The target is a DUF2513 domain-containing protein from Bacillus.

Target sequence: MKLNQDCVRNLLLTIEENLSYPGRLTLQELKDSPRLKDFSEKDIIYTMDTLADAGHIELTFPSLGKNVSRMTFNGHSLLDNIRDDKIWAETKNAAAKVAGASFAVLSDIAAEFIKKKVGLS

Starting binder sequence: DAERDIMTLELMSALAQLIKATRKFAKAIRKVRGGNEEGEEEEEKEKKKLLKYFQNFLEVAEKYVEFREEEEEEEEDQ

Co-folded model of the target and the binder:
């Protein structure tokens, strides 16, 4: 199973928009949300598990259910970086170019991106 | 693999942060080029943020590459 990056972003946005404090979001509520209705249940569950393992959200498991109970500080931090549509599109495009690259290549790609955006290349 | 996916997510977050900082710096530079003297303080502040986030990206990228290389070695040994 591979993490769907758009599912990550849409899950965090859904939690921010719908999770009250105190409160919980059930898996069914997540599946039915406008931002997640086009993702498979498997993608949503895997995304929940991965974000929880990474410390971005907290889960509870009442009676074999799976609920989101909280977005952590690290989850809010991640969302703040990726919430903007234009930033996210550029981030995905840049990440596709750096997959499999060496550290030296990654450093050069980042430096050239900055130079182009500010008109110094 | 969940560990690989987590490392990829951290790289994506650092990259997004760098892109945001680059856009803000570029906007500040355009204000200075337009003759706005108030933009000079903004330009310096956004430049410092950009350099900080560039260094952070490099640190995250180094860890990502090291993890990827170690994972590849382990797969070859199995």
């Amino acid at each position: 199973m591979k993490l769907n990056q758009d599912c990550v972003r849409n899950l965090l946005l859904t939690i921010e928009e719908n999770l009250s404090y105190p409160g919980r979001l059930t898996l069914q509520e997540l599946k039915d949300s406008p931002r997640l209705k086009d993702f498979s249940e498997k993608d949503i569950i895997y995304t929940m598990d991965t974000l929880a393992d990474a410390g971005h959200i907290e889960l509870t498991f009442p009676s074999l259910g799976k609920n989101v109970s909280r977005m952590t500080f690290n989850g809010h931090s991640l969302l703040d970086n990726i919430r903007d549509d234009k930033i996210w599109a550029e981030t995905k495009n840049a990440a596709a170019k750096v997959a499999g690259a060496s550290f030296a290549v990654l450093s050069d790609i980042a430096a050239e991106f900055i130079k182009k955006k500010v008109g110094l290349s | 693999d969940a560990e690989r996916d987590i490392m990829t997510l951290e790289l994506m977050s650092a990259l997004a942060q760098l892109i945001k900082a680059t856009r803000k710096f570029a906007k500040a530079i355009r204000k200075v080029r337009g003759g706005n003297e108030e933009g000079e303080e903004e330009e310096e502040k956004e430049k410092k943020k950009l350099l900080k986030y560039f260094q952070n990206f490099l640190e995250v990228a180094e860890k990502y590459v090291e993890f990827r290389e170690e994972e590849e070695e382990e797969e070859e040994d199995q």

Every structure and every effect on binding described here is a computational prediction, not a measurement.

Trial 1. Would the binder mutations Asp5Gln, Phe25Tyr and Glu62Asp strengthen its grip on the target?

Result: No, the predicted grip weakens, so the starting design remains the baseline, the best design so far. In the binder's first helix, Gln5 keeps the hydrogen bond to the backbone of target Leu3 but loses the one Asp5 makes to target Tyr46. Binder Tyr25 and Asp62 still touch target Val118 and Phe103, respectively. The lost bond is a plausible cause, though the mutations are not tested separately.

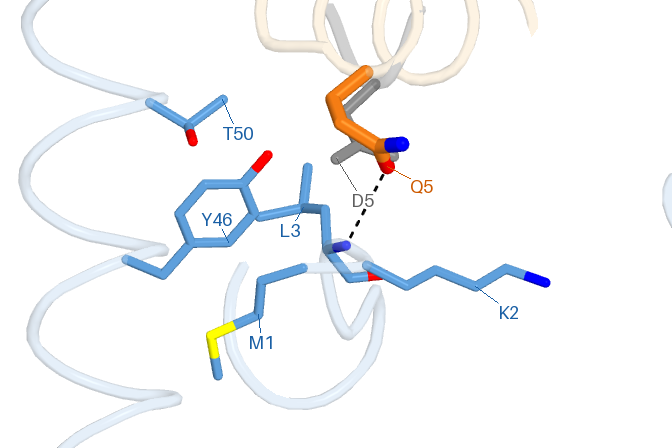
Asp5Gln near target Leu3 and Tyr46, with the old side chain gray, the new one orange and target residues blue. Only one of the repeated predictions is pictured each time, with dashes for its possible hydrogen bonds; the description keeps to bonds found in a majority of the models.

Trial 2. Is it true that Thr8Lys, Met12Asn and Ala61Met would leave binding unaffected?

Result: No, predicted binding drops sharply, and the variant has no reliable placement on the target. In the baseline, binder Met12 nestles among target Gln5, Trp88, Thr91, Lys92 and Ala95. A short, polar asparagine probably fills that space poorly. However, enlarging binder Thr8, near target Gln5, or Ala61, against target Phe103, could also contribute.

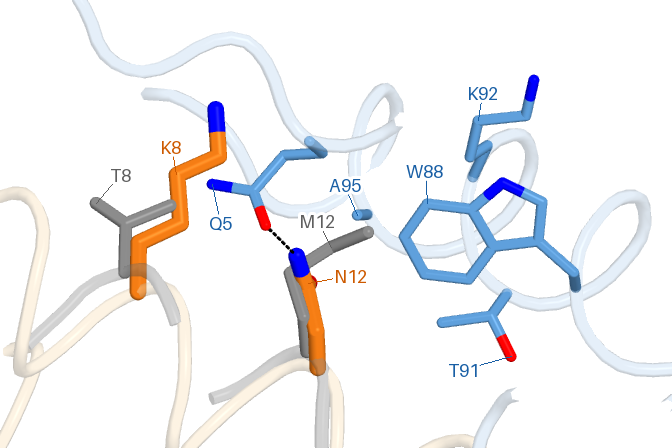
Met12Asn and Thr8Lys with target Gln5, Trp88, Thr91, Lys92 and Ala95.

Trial 3. Pick the right word for binding with Glu10Asp, Ala16Lys and Ala61Ile: stronger or weaker?

Result: Weaker, by a wide predicted margin, and no dependable complex emerges. Binder Glu10 has no lasting contact to lose, whereas Ala16 lies against target Asn81 and Thr91, and Ala61, in the second helix, against target Phe103. Larger side chains at these two sites may hold the helices away from the target.

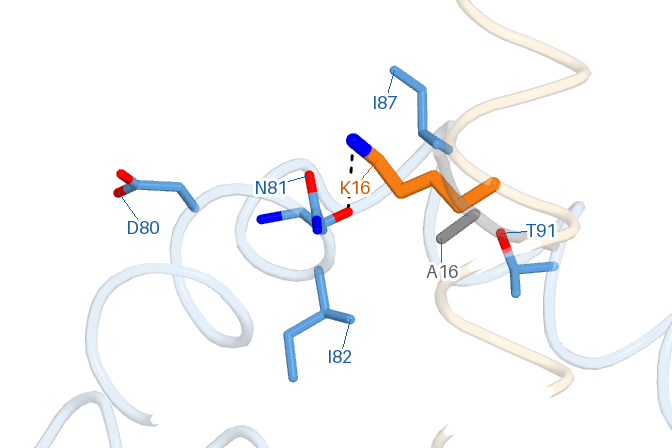
Ala16Lys with target Asp80, Asn81, Ile87 and Thr91.

Trial 4. Would Arg23Tyr tighten the binder's hold?

Result: Yes, it is predicted to strengthen binding, and this variant becomes the baseline. Arg23, in the binder's first helix, forms a salt bridge with target Glu90 but also sits near the like charge of target Lys117. Tyrosine hydrogen-bonds to both and rests against them and target Ile87. The likely advantage is a neutral side chain whose hydroxyl can both donate and accept, suiting neighbors of opposite charge.

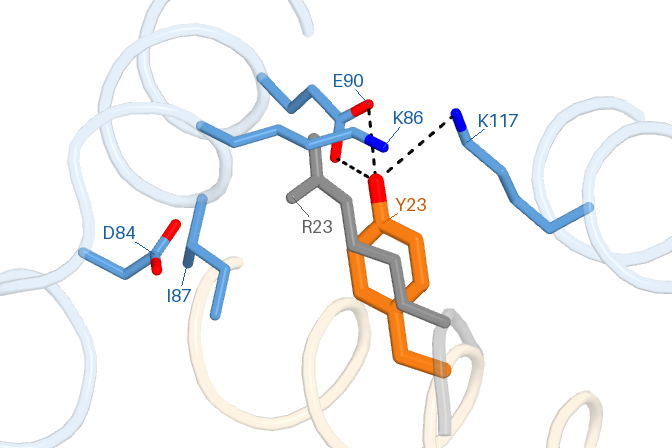
Arg23Tyr with target Ile87, Glu90 and Lys117.

Trial 5. Is it true that Ala2Arg would make no difference to binding?

Result: Yes, predicted binding is essentially unaffected, and the mutation is not kept. Binder Ala2 only grazes target Tyr46, while arginine forms salt bridges with target Asp49 and Asp53. At the exposed end of a helix, such pairs may barely repay the cost of shedding water and fixing a flexible side chain.

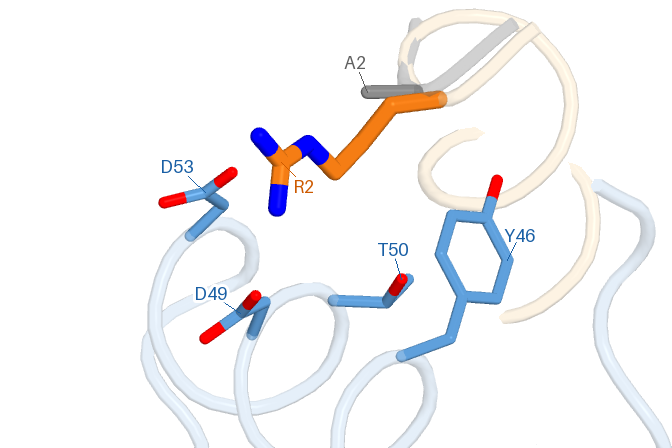
Ala2Arg with target Tyr46, Asp49, Thr50 and Asp53.

Trial 6. Does Tyr23Leu make binding stronger or weaker?

Result: Weaker in the prediction, so Tyr23 stays. Leucine still touches target Lys117, but loses both hydrogen bonds and the packing against target Ile87 and Glu90. This suggests that being uncharged is not enough here, and that tyrosine's reach and hydroxyl matter.

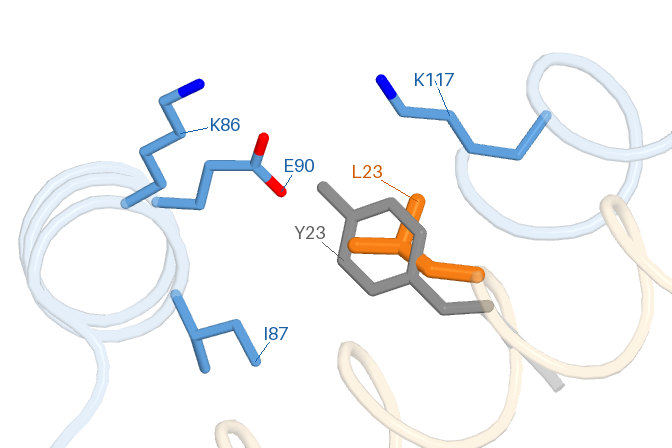
Tyr23Leu with target Ile87, Glu90 and Lys117.

Trial 7. Would Ala2Arg, Ile6Thr and Phe57Tyr improve the grip?

Result: No, they weaken the modelled grip. Binder Arg2 again pairs with target Asp49 and Asp53, and Thr6 touches target Ala54. In the binder's second helix, Tyr57 gains a hydrogen bond to the backbone of target Leu106 but loses the contact Phe57 makes with target Val98. A hydroxyl may sit awkwardly in this nonpolar patch, though its effect is not isolated.

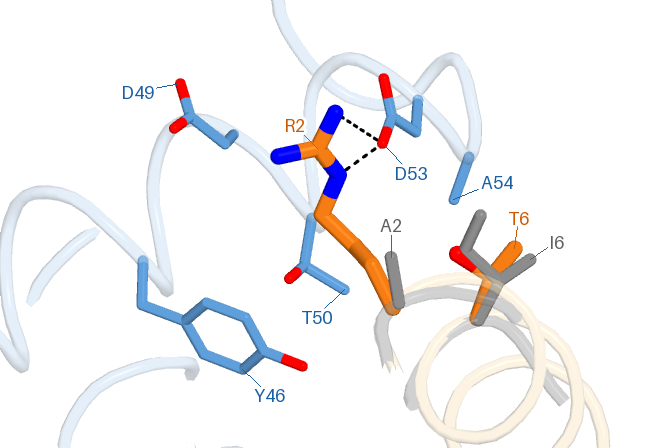
Ala2Arg and Ile6Thr with target Asp49, Thr50, Asp53 and Ala54.

Trial 8. Is it true that Leu9Phe would leave binding unchanged?

Result: No, computed binding falls steeply. Leu9, in the binder's first helix, lies against target Thr50 and Leu51. Phenylalanine gives up Thr50 and reaches target Leu3, Val8, His56 and Leu78, while binder contacts elsewhere shift. The added contacts do not explain the loss, but the rigid ring may be too bulky for the helix to seat well.

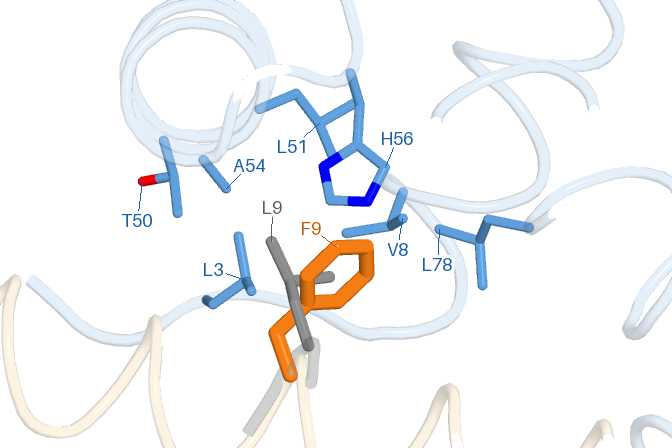
Leu9Phe with target Leu3, Val8, Thr50, Leu51, His56 and Leu78.

Trial 9. Stronger or weaker: which describes binding with Ala26Asp, Phe57Tyr and Val65Glu?

Result: Weaker, and the predicted loss is large. Binder Asp26 loses alanine's contact with target Val118, and Tyr57 again lets go of target Val98. Binder Glu65 hydrogen-bonds to the backbone of target Phe103 but loses valine's packing on target Leu106. All three put polar groups against nonpolar surface, which probably costs more than the new bonds return.

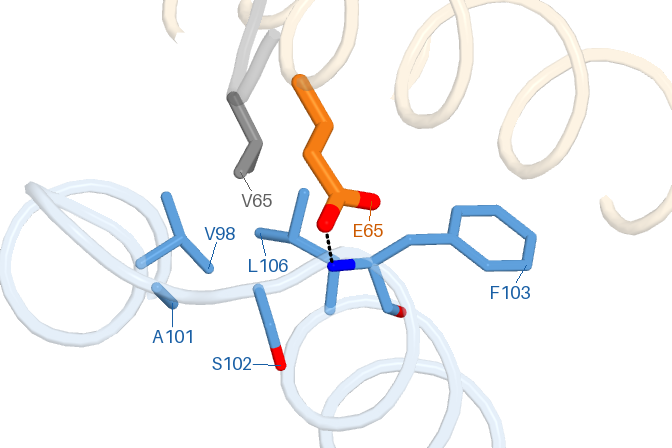
Val65Glu with target Ser102, Phe103 and Leu106.

Trial 10. Would Gln17Asn strengthen the binder's grip?

Result: No, predicted binding stays roughly where it is, and the baseline stands. Binder Gln17 only brushes target Asn81, whereas the shorter asparagine hydrogen-bonds to it. At the interface's edge, that bond may simply replace one with water.

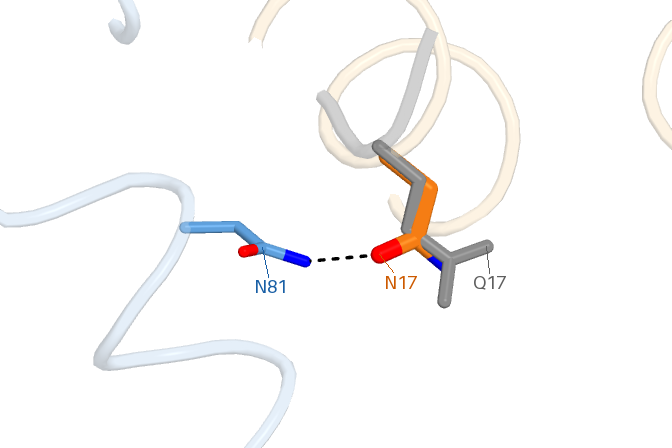
Gln17Asn beside target Asn81.

Trial 11. Is it true that binding would be unaffected by Glu62Ile?

Result: Yes, it is essentially unaffected in the prediction, so Glu62 stays. This second-helix glutamate touches target Phe103 and Leu106, while isoleucine touches only Phe103. A nonpolar side chain seems a natural match, but the shorter reach may cancel any benefit.

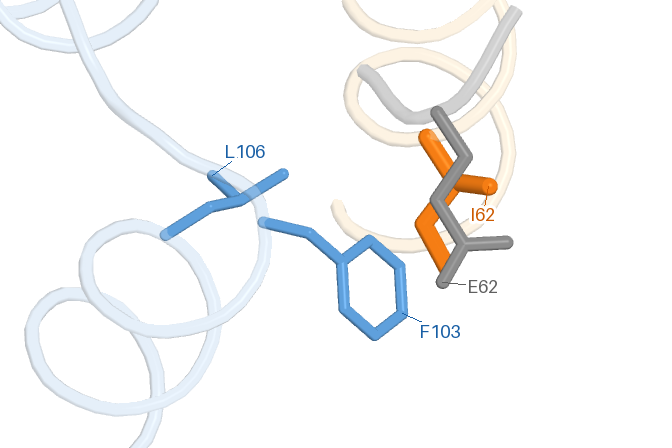
Glu62Ile with target Phe103 and Leu106.

Trial 12. Pick the word for binding with Asp5Glu, Phe25Tyr and Glu69His: stronger or weaker?

Result: Weaker, as modelled. Binder Glu5 keeps the bond to the backbone of target Leu3 but loses both packing and hydrogen bonding with target Tyr46. Binder Tyr25 still meets target Val118, and His69 loses a marginal contact with target Phe103. As in trial 1, a longer residue 5 misses the Tyr46 bond, suggesting that length matters even with the charge preserved. Both trials include Phe25Tyr, however, so it could also be responsible.

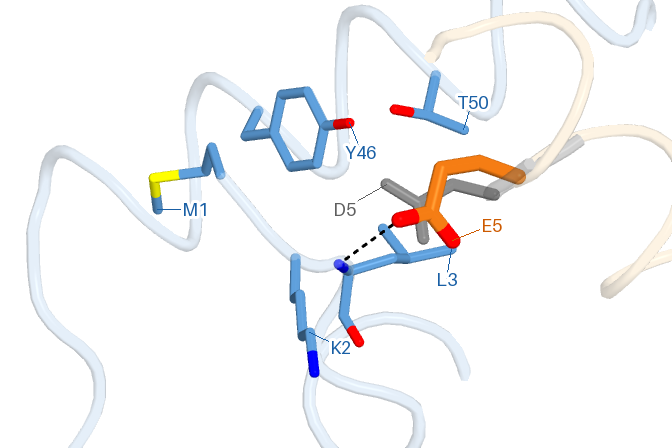
Asp5Glu with target Leu3 and Tyr46.

Trial 13. Would Glu10Leu, Ser13Ala and Tyr64Phe strengthen the hold on the target?

Result: Yes, predicted binding improves, and all three join Tyr23 in the new baseline. Binder Leu10 now grazes target Ala54 and His56, Ala13 lightly touches target His56 and Leu78, and Phe64 keeps tyrosine's contact with target Ala99. Nearby, binder Leu9 gains target Ala54, and binder Leu11 gains target Ala95. Each mutation removes a polar group, and leucine and alanine favor helices, so the gain may reflect easier burial or a steadier helix. No single mutation can be credited.

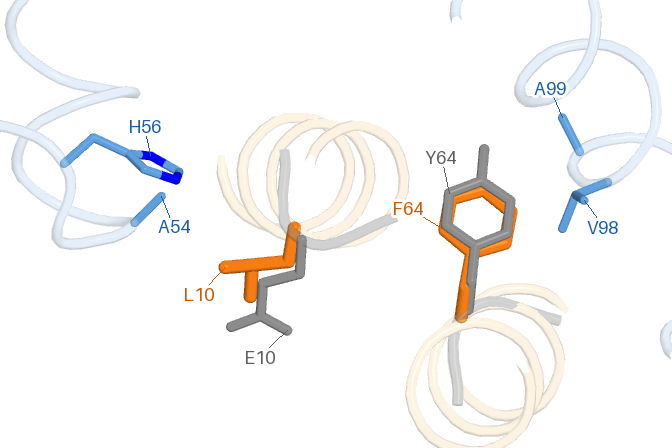
Tyr64Phe and Glu10Leu with target Ala54, His56, Val98 and Ala99.

Trial 14. Is it true that Leu9Lys, Lys20Arg and Glu69Asp would have no effect on binding?

Result: No, predicted binding drops heavily, and the variant finds no convincing position on the target. Binder Leu9 now sits in a mostly nonpolar pocket of target Leu3, Val8, Thr50, Leu51 and Ala54. Burying a charge there is the likeliest problem. The other two mutations preserve charge, at binder positions facing target Asp80 and Phe103, respectively.

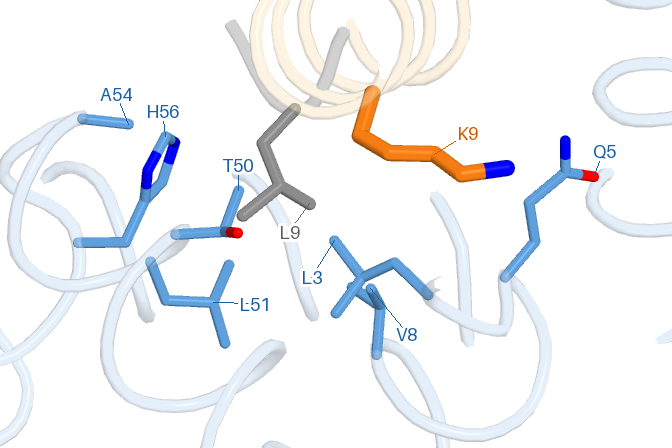
Leu9Lys with target Leu3, Val8, Thr50, Leu51 and Ala54.

Trial 15. Is binding with Leu9Asn stronger or weaker?

Result: Weaker, by a large computed margin. Asparagine hydrogen-bonds to target His56 but gives up leucine's packing throughout the pocket. Taken with the phenylalanine and lysine variants, this suggests that the site needs both nonpolar character and about leucine's size.

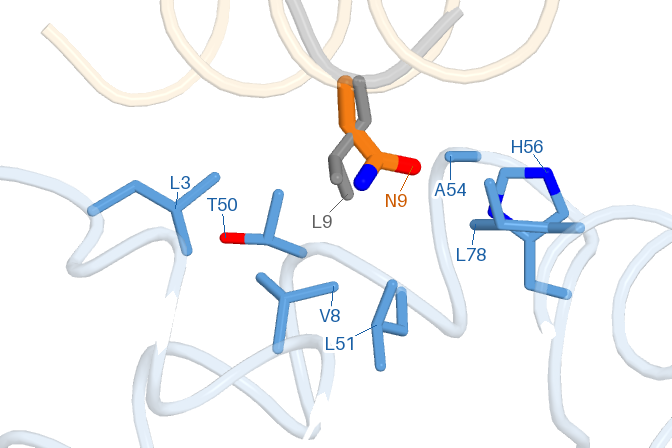
Leu9Asn with target Leu3, Val8, Leu51, Ala54 and His56.

Trial 16. Would Gln17Arg firm up the grip?

Result: No, modelled binding stays about the same, and the mutation is dropped. Glutamine skims target Ser77 and Asn81, and arginine skims only Asn81. Binder position 17 appears too peripheral for these polar substitutions to matter.

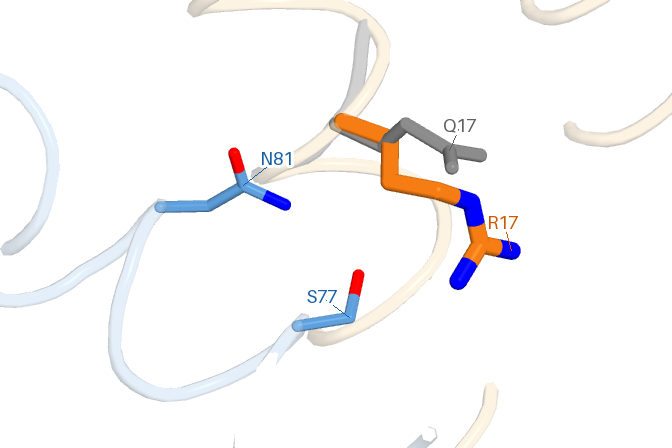
Gln17Arg with target Ser77 and Asn81.

Trial 17. Is it true that Tyr23Ile, Ala61Pro and Glu66Asp would leave binding as it is?

Result: No, predicted binding falls sharply, with no trustworthy arrangement of the two proteins. Isoleucine cannot make the hydrogen bonds that binder Tyr23 forms with target Glu90 and Lys117. Proline may distort the second helix where binder Ala61 meets target Leu106. Either could be costly, whereas binder Glu66 has only a faint contact with target Phe103 to lose.

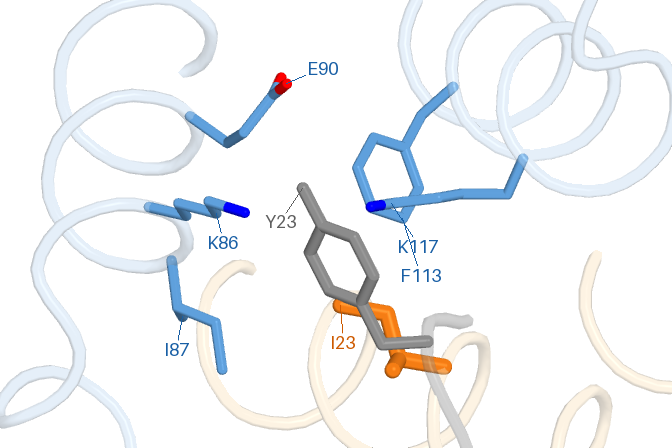
Tyr23Ile with target Lys86, Ile87, Glu90 and Lys117.

Trial 18. Choose a word for binding with Ile6Thr, Gln17Arg and Lys20Arg: stronger or weaker?

Result: Neither; it is predicted to be about equal, and the baseline holds. Binder Thr6 keeps isoleucine's contacts with target Asp53 and Ala54, and Arg17 remains peripheral. Binder Arg20 trades lysine's hydrogen bond to the backbone of target Asp80 for one to target Asn81, and still lies against target Ile87. This tolerance points toward Phe57Tyr in trial 7 and Leu9Lys in trial 14 as the likelier sources of those losses.

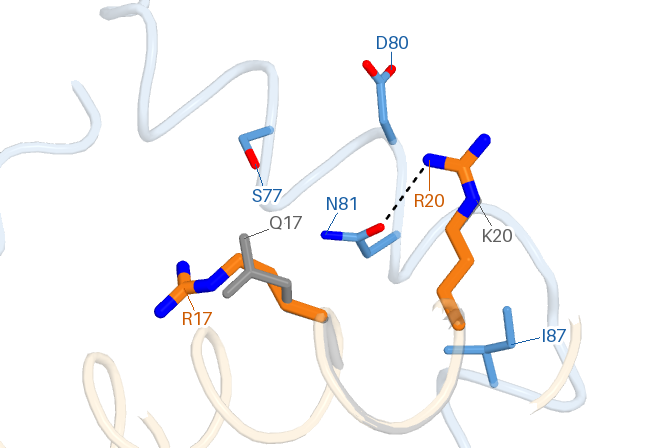
Lys20Arg and Gln17Arg with target Ser77, Asp80, Asn81 and Ile87.

Trial 19. Would Asp5Val, Ala13Tyr and Arg33Tyr strengthen the grip?

Result: No, the predicted grip is much weaker, and the binder's placement becomes uncertain. Valine's side chain cannot replace the hydrogen bonds from binder Asp5 to target Leu3 and Tyr46. Binder Tyr13 may crowd target His56 and Leu78, while binder Arg33 has only a slight contact with target Val118 at stake. Their separate effects are unknown.

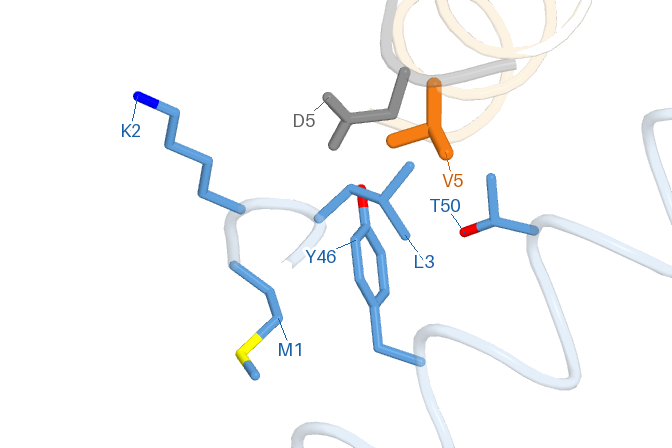
Asp5Val laid onto the earlier design's pose, with target Leu3, Tyr46 and Thr50.

The best design overall is the one from trial 13, carrying Glu10Leu, Ser13Ala, Arg23Tyr and Tyr64Phe. It has a confidently modelled interface and is predicted to bind far better than the starting design.

Final sequence: DAERDIMTLLLMAALAQLIKATYKFAKAIRKVRGGNEEGEEEEEKEKKKLLKYFQNFLEVAEKFVEFREEEEEEEEDQ

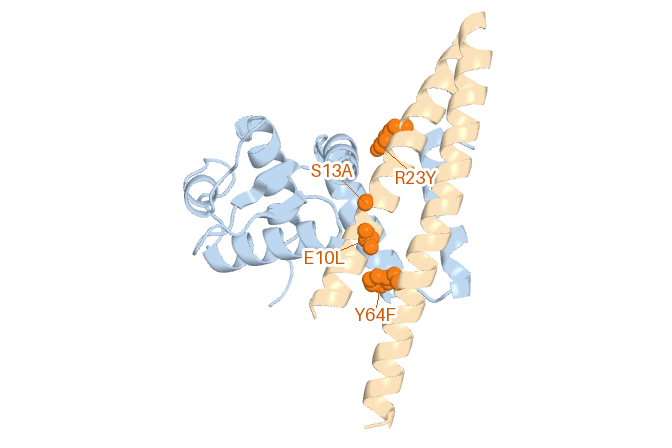
The whole final complex, with the target pale blue, the binder pale orange and side chains that differ from the start as orange spheres.

For this target, the predictions favor two largely nonpolar helix faces with a few well-placed polar groups. The clearest preferences are leucine at binder position 9, in the pocket around target Leu51, and tyrosine at 23, bridging target Glu90 and Lys117. Evidence from combined mutations also supports binder Asp5 bonding to target Leu3 and Tyr46, Met12 against target Trp88, and small residues at 13, 16 and 61. Binder Leu10, Ala13 and Phe64 are favored as a group.

Binder Leu15, Ile19, Phe54, Phe57, Leu58 and Val65 supply much of the remaining modelled packing, along the target's helices from Ile87 to Ile114, though most are never varied. The substitutions tried at binder positions 2, 6, 17, 20 and 62 appear tolerated but bring no gain. The predictions disfavor a bulky ring or polar group at position 9, polar side chains against the target's Val98, Leu106 and Val118, and probably proline within a binding helix. An added hydrogen bond or salt bridge does not by itself improve predicted binding, especially when it costs nonpolar packing.